# Shaping a minibinder against bacterial DNA primase

The target comes from bacterial DNA primase, the enzyme that makes RNA primers for DNA replication, and may be just one domain of it. Its binding site combines strands and loops with nearby helices.

Target sequence: MTQVDFKSIKRAALHQAVALLNRWLPGGKLHGKEYVVRNPKRLDRQPGSFKINTSTGKWGDFAINQGGGDLISLRAYLDGVGQMEAAQRIAAELSISSPSAANARRNQRRKKD

Starting binder, 80 residues: PLTEAEKARVVDEIIPLRFQWRAFEVYPPGSEEERRRYERIVRENRRKMLRIFRENGLTAEDLDNNGMDDEDIEWFVRNA

Folding the sequences together gives this model.
């Protein structure tokens, strides 16, 4: 079984962190390097408890004792899936490091050309 | 001994507990009482993560193979 290249996906996601976060968590505000937004996984009535550092990808929601060290773990949290599935979804979104997902996206783009 | 699938599930449960390195930078306490609450949660999560890691016989390689980043793996190596 071919292992997912988590490190390459983490770096690629972090390079596009603000764009990804605007799509994943619309309505957030960027305060310096912190993307601050309501947590869609809960009824978030506490101001500013769900934050993602756009420079490191570290994130947390301290009101509910949740967090992670990278954007893969954030995607996993948001979708209720494991790290492997989350990494694969990010790779497909960014057209990176998943040979079958990358090939499918590249083929679609070539057909449009 | 755990299977690779069981190890993956265990790592998937550890990763959300890692918020402690963000506790004071992202969620600055508004009071001394809130600061103590944050510190207690971070300490409790660190204990849980180490307990789970040790009890399941995980290694640094298991963490790496299941998506934990190098900073966090280094932390486990230093503290386990």
């Amino acid at each position: 079984m071919t292992q997912v290249d988590f490190k390459s996906i983490k770096r690629a996601a972090l390079h596009q962190a603000v764009a990804l976060l605007n799509r994943w968590l619309p309505g957030g505000k960027l305060h310096g390097k912190e993307y601050v937004v309501r947590n869609p996984k809960r009824l978030d009535r506490q101001p500013g408890s769900f934050k993602i550092n756009t420079s490191t990808g570290k994130w947390g929601d301290f009101a509910i004792n949740q967090g992670g060290g990278d954007l893969i773990s954030l995607r996993a949290y948001l979708d209720g899936v494991g790290q492997m599935e989350a990494a694969q979804r990010i790779a497909a979104e960014l057209s990176i490091s998943s040979p079958s997902a990358a090939n499918a996206r590249r083929n679609q783009r070539r057909k449009k050309d | 001994p755990l299977t690779e699938a069981e190890k993956a599930r265990v790592v998937d449960e550890i990763i959300p507990l890692r918020f402690q390195w963000r506790a004071f930078e992202v969620y600055p306490p508004g009071s001394e009482e809130e600061r103590r609450r944050y510190e207690r949660i971070v300490r409790e999560n660190r204990r849980k993560m180490l307990r789970i890691f040790r009890e399941n016989g995980l290694t640094a390689e298991d963490l790496d193979n299941n998506g934990m980043d190098d900073e966090d793996i280094e932390w486990f190596v230093r503290n386990a």

All structures and binding outcomes here are computed, and none has been checked by experiment. Each variant is compared with its parent, the best design so far.

## Around the binder's helices 2 to 4

The binder's Asn66, in helix 3, grazes target Phe6 and Gln83. Does N66K help or hurt?

Prediction: It hurts. The variant has no reliable pose. Lysine may be unwelcome near target Lys7 and Lys10, though the contacts do not establish this.

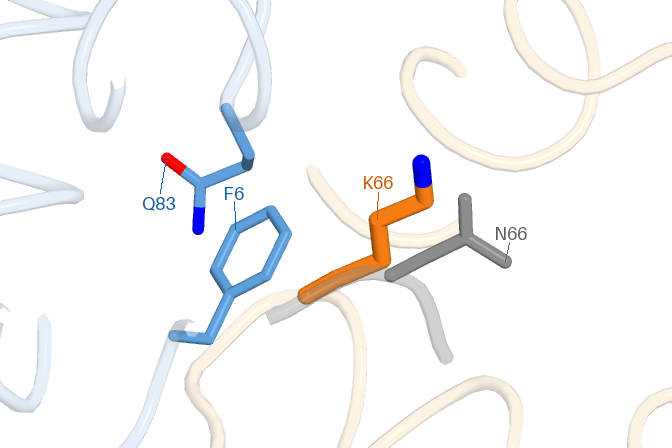
N66K beside target Phe6 and Gln83, with the old side chain gray, the new one orange and target residues blue. The close-ups each come from a single predicted structure, whose polar contacts are dashed; the text follows the consensus of the predictions, so the two can differ.

In the following binder loop, Gly67 brushes target Phe6, Lys10, Asp70 and Gln83, while Met68 brushes Lys10. Is G67Y with M68L a neutral change?

Prediction: No, it is detrimental, leaving the placement uncertain. Tyrosine may crowd the space glycine leaves open, but the two mutations cannot be separated.

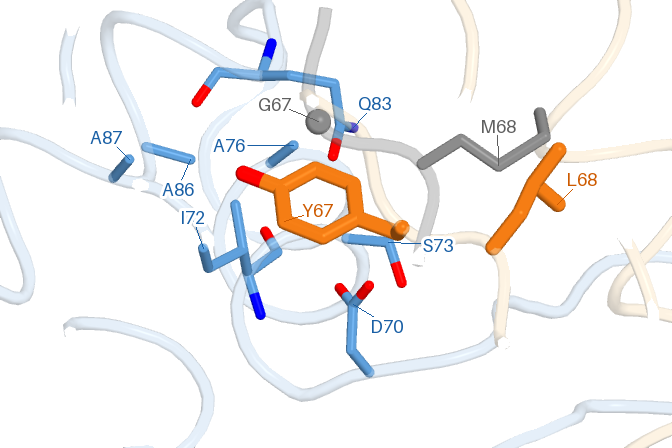
G67Y and M68L laid onto the parent's pose, near target residues including Asp70, Ser73 and Gln83.

The binder's Val42, in helix 2, has no steady target contact. A colleague expects V42S to bind more poorly. Do you agree?

Prediction: Binding is comparable. Serine also stays clear of the target, which probably explains the indifference.

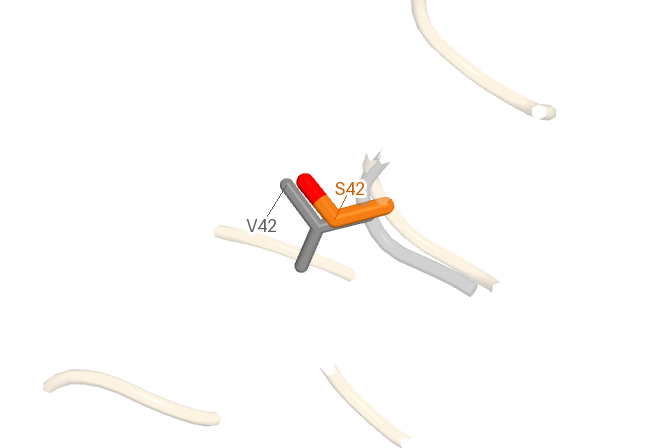
V42S with the parent laid onto the new pose, and no target residue close enough to draw.

The binder's Asn45, in helix 2, hydrogen-bonds to target Asn65. Its loop residue Asp69 rests on target Lys10, near the like-charged target Asp70. What does N45Y with D69R do to binding?

Prediction: It weakens binding, and no dependable pose emerges. Losing the hydrogen bond could matter, but either mutation may be responsible.

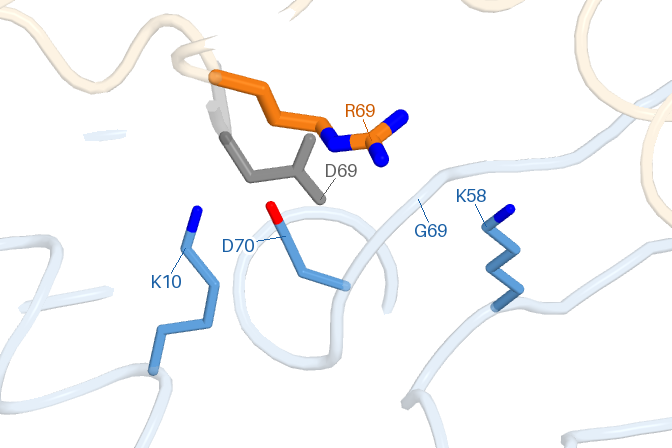
D69R near target Lys10, Lys58, Gly69 and Asp70.

The binder's Glu71, in helix 4, forms a salt bridge with target Lys58. Does E71L help or hurt?

Prediction: It hurts, and the binder cannot be placed with confidence. Leucine has no charge to pair with lysine, the likely cause.

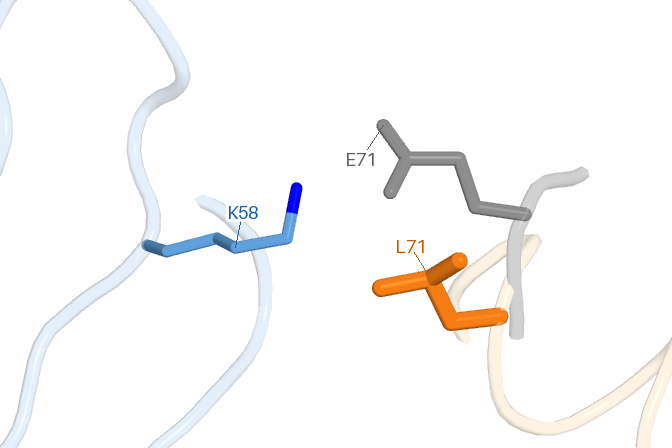
E71L beside target Lys58.

## Helix 1 and the target's strands

The binder's Tyr27, just past helix 1, hydrogen-bonds to the backbone of target Ser49 and Gly60, and lies against both, plus Lys51, Asp61 and Phe62. Is Y27R neutral?

Prediction: Yes, and the parent stays. Arginine keeps only the Phe62 contact, suggesting that tyrosine's wider network is dispensable here.

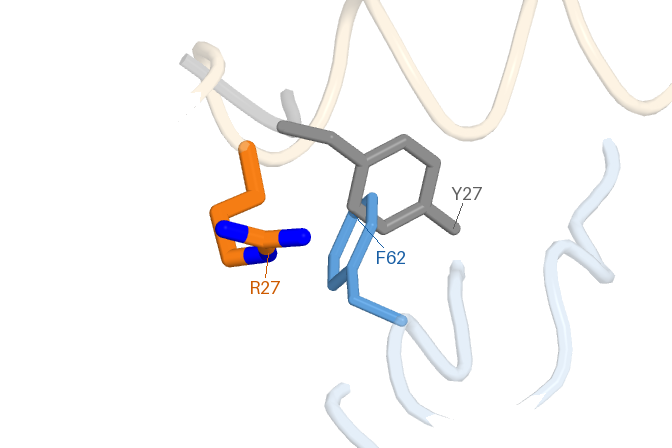
Y27R beside target Phe62, with the parent laid onto the new pose.

In binder helix 1, Phe19 lies against target Phe62, Gln66 and Gly67, and Ala23 against Phe62. Is my colleague justified in expecting poorer binding from F19G with A23H?

Prediction: No, it binds far more strongly and becomes the parent. Gly19 makes a backbone-to-backbone hydrogen bond with target Gly67. His23 nestles against target Gly60, Asp61, Phe62 and Asn65, hydrogen-bonding to the last, while binder Tyr27 leaves Gly60. Removing the phenyl ring plausibly lets the backbones meet as histidine fills the neighboring space, but neither mutation can take the credit alone.

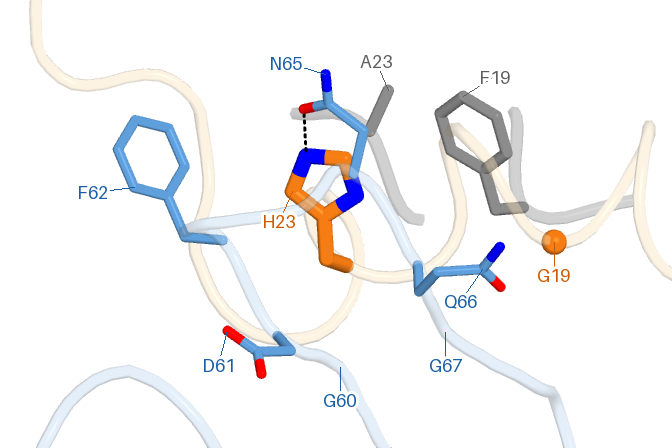
F19G and A23H near target Gly60, Phe62, Asn65 and Gly67, with the parent laid onto the new pose.

The binder's Phe24, also in helix 1, lightly touches target Phe62. What does F24W do to binding?

Prediction: Nothing notable, so it is not kept. Tryptophan only skims target Phe62 and Asn65, probably burying little extra surface. Binder Tyr27 gains target Glu34, while binder Val26 loses target Trp59.

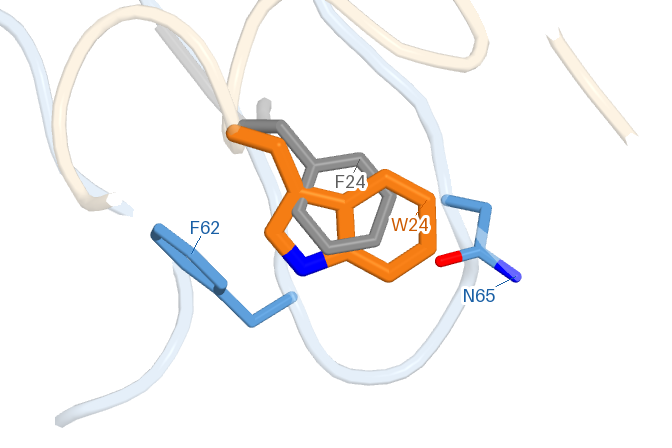
F24W near target Phe62 and Asn65.

Earlier in that helix, binder Asp12 sits against target Gly82 and hydrogen-bonds to the Gln83 backbone. Does D12Y help or hurt?

Prediction: It hurts greatly, with no trustworthy pose. A short carboxylate suits a backbone NH group, and tyrosine is probably too bulky to replace it.

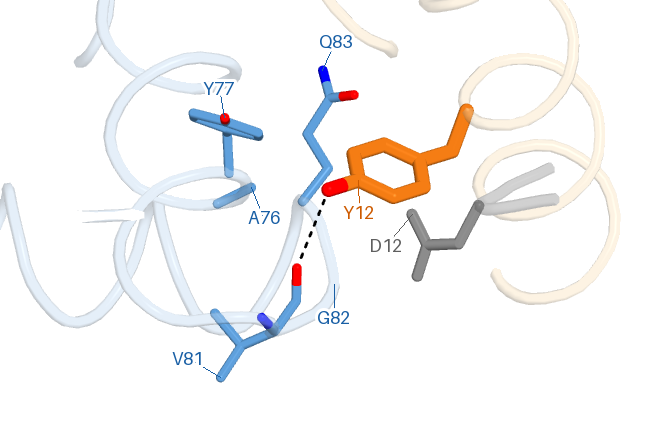
D12Y near target Tyr77, Gly82 and Gln83.

Binder Tyr27 now hydrogen-bonds to the backbone of target Gly48 and Ser49 and contacts Ser49, Lys51 and Phe62. Is Y27W neutral?

Prediction: Yes, and the parent is retained. Tryptophan covers target Ser49, Phe50, Lys51, Gly60 and Phe62, so broader packing may offset the lost hydrogen bonds.

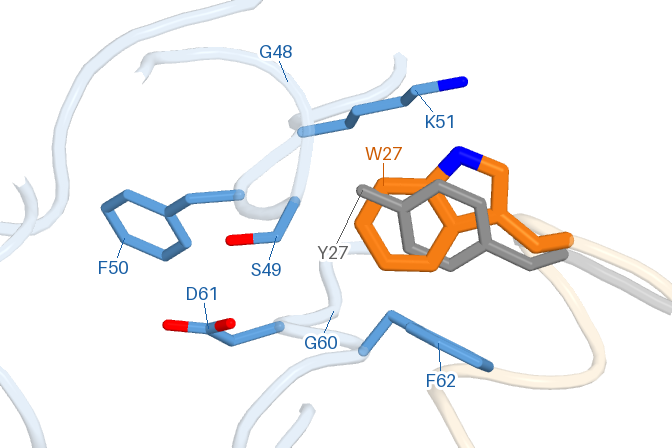
Y27W near target Ser49, Phe50, Lys51, Gly60 and Phe62.

## The Gln83 and Lys58 sides of the site

Binder Ile15, in helix 1, rests on target Gln83, and binder Gly67 grazes target Phe6 and Gln83. My colleague expects I15V with G67P to bind more poorly. What is your opinion?

Prediction: Your colleague's expectation holds, by a wide margin, and the pose becomes uncertain. Valine shortens a packing side chain and proline constrains the loop, so either could contribute.

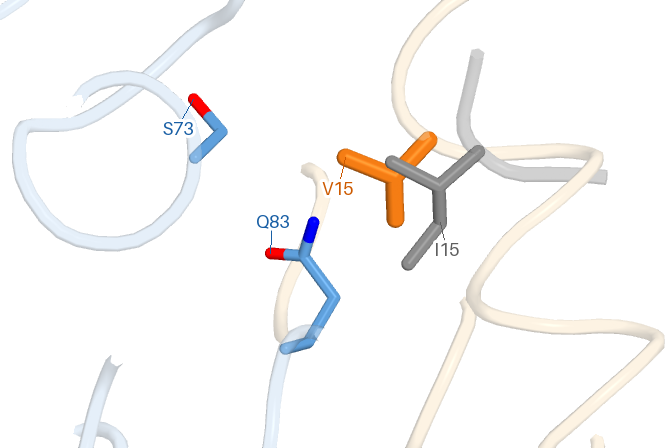
I15V near target Ser73 and Gln83.

In this parent, helix 1 residue Glu25 forms a salt bridge with target Lys58. What does E25A do to binding?

Prediction: It weakens binding sharply. Alanine makes no lasting contact. Despite new contacts elsewhere, binder Gly19 loses its backbone hydrogen bond and binder Arg22 leaves target Gly67 and Gly68. The salt bridge seems to hold the helix in position.

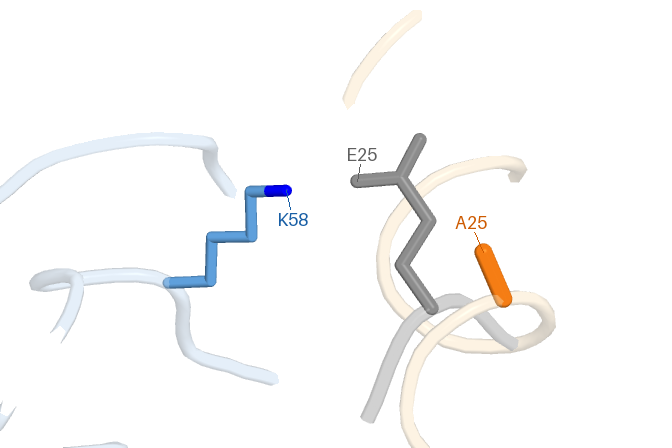
E25A beside target Lys58.

Binder Asp69 now only brushes target Lys10. Does D69K help or hurt?

Prediction: Neither, and it is not carried forward. Lysine contacts target Gly69 and hydrogen-bonds to its backbone, and binder Tyr27 gains target Glu34. This edge position appears to accept either charge in this parent.

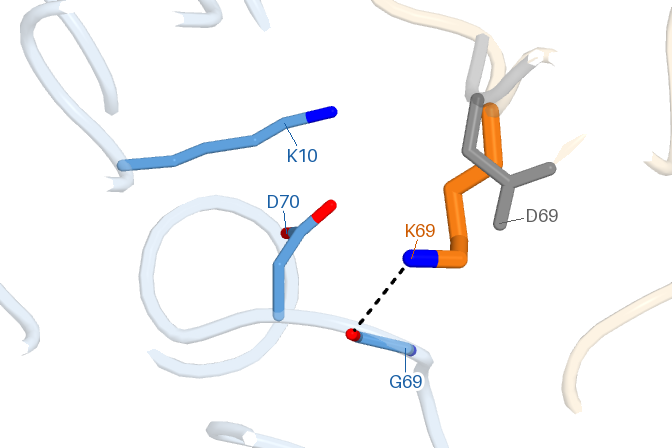
D69K near target Lys10, Gly69 and Asp70.

Binder Phe24 still has its light contact with target Phe62. Is F24K neutral?

Prediction: No, it is detrimental. Lysine finds no steady partner, and although some contacts appear elsewhere, binder Gly19 and His23 lose their hydrogen bonds to the target. Since tryptophan is tolerated, an aromatic ring may help seat the helix.

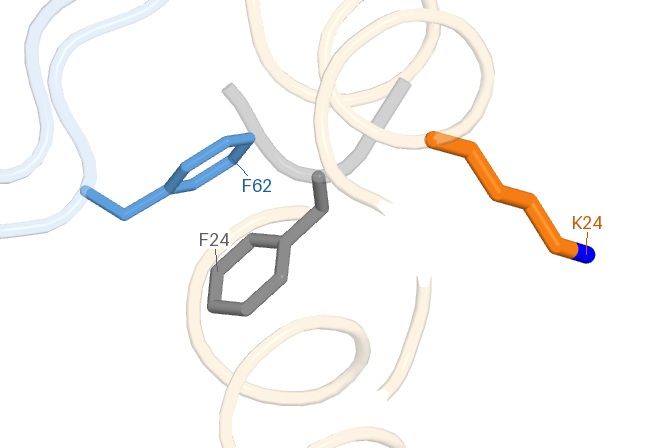
F24K near target Phe62.

Binder Ile15 lies against target Gln83. Would you share a colleague's view that I15T binds more poorly?

Prediction: Yes, binding is weaker. Threonine hardly reaches Gln83, probably because it is shorter, and it offers less nonpolar surface.

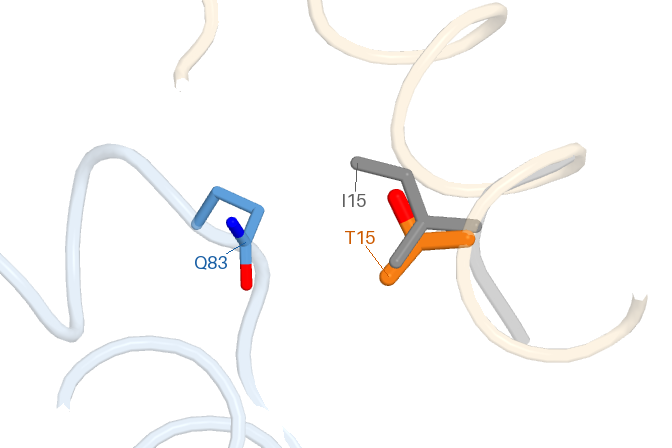
I15T beside target Gln83.

The binder's Gly67 skims target Phe6 and Gln83. What does G67V do to binding?

Prediction: It weakens binding greatly, leaving no convincing pose. Tyrosine and proline here also appear in poorer variants, but valine isolates the position. The loop probably needs glycine's small size or backbone freedom.

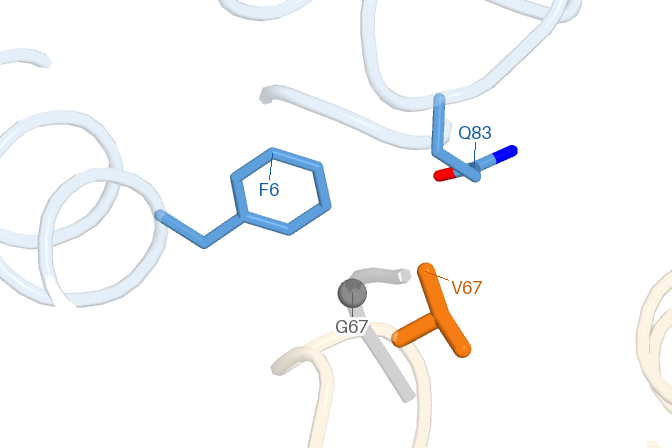
G67V near target Phe6 and Gln83.

## Where helix 1 turns toward helix 2

Binder Val26, ending helix 1, packs against target Lys58 and Trp59, and binder Glu34, in helix 2, against target Phe62. Does V26P with E34I help or hurt?

Prediction: It hurts badly. Neither new residue holds a target contact, the pose shifts, and binder Arg22 leaves target Gly67, Gly68 and Gly69. Proline may distort the helix, though its effect is not isolated.

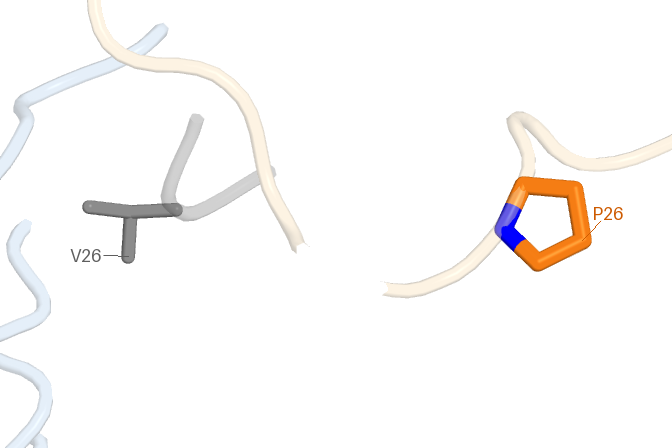
V26P with the parent laid onto the new pose, and no target residue close enough to draw.

Binder Tyr27 still contacts target Gly48, Ser49, Lys51 and Phe62. Is Y27R neutral in the parent carrying Gly19 and His23?

Prediction: No, it is highly beneficial and is kept. Arginine lies on target Phe62, near the like-charged Lys51, which hardly explains the gain. However, binder His23 adds target Gln66, binder Val26 adds Phe62, and binder Arg37 reaches Asn65. Y27R is neutral in the starting design, so its benefit probably depends on the remodeled helix settling more closely.

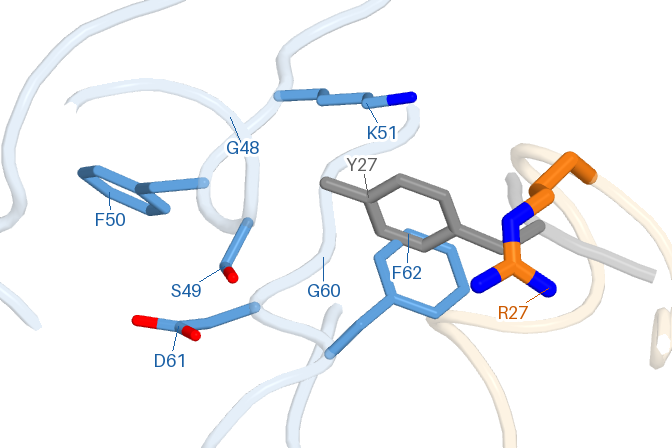
Y27R near target Gly48, Ser49, Lys51 and Phe62.

## What this target wants from a binder

The best design carries F19G, A23H and Y27R. Its modelled interface is confident, and its predicted binding is far better than the start's.

Final sequence: PLTEAEKARVVDEIIPLRGQWRHFEVRPPGSEEERRRYERIVRENRRKMLRIFRENGLTAEDLDNNGMDDEDIEWFVRNA

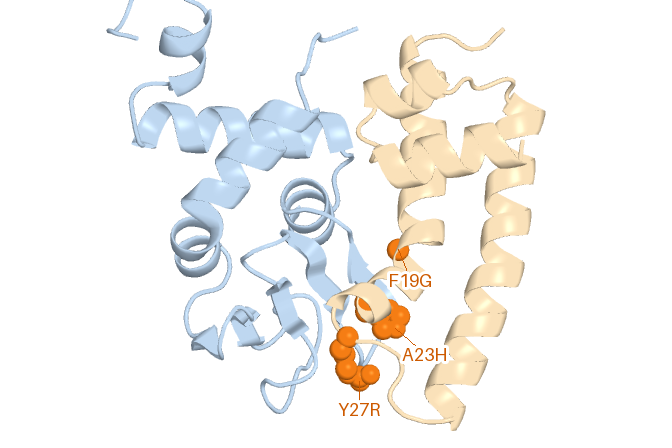
The final complex, with the target pale blue, the binder pale orange and side chains that differ from the start as orange spheres.

The predictions favor an interface carried by binder helix 1. At its center, Gly19 meets the backbone of target Gly67, paired with His23, which hydrogen-bonds to target Asn65. Target Phe62 is best surrounded by binder His23, an aromatic residue at 24, Val26 and, in this setting, Arg27. Toward target Gln83, they favor a short hydrogen-bond acceptor at binder position 12 and isoleucine's nonpolar bulk at 15.

They also favor acids facing the target's lysines: binder Glu25 and, at least in the starting design, Glu71 toward Lys58. Binder Asp70 pairs with target Lys7, although it is never mutated.

The changes to avoid are removing the Lys58 partners, adding bulk at binder position 12 or 67, placing threonine at 15 or lysine at 24 or 66, and possibly proline at 26. Positions 42 and 69 appear more forgiving.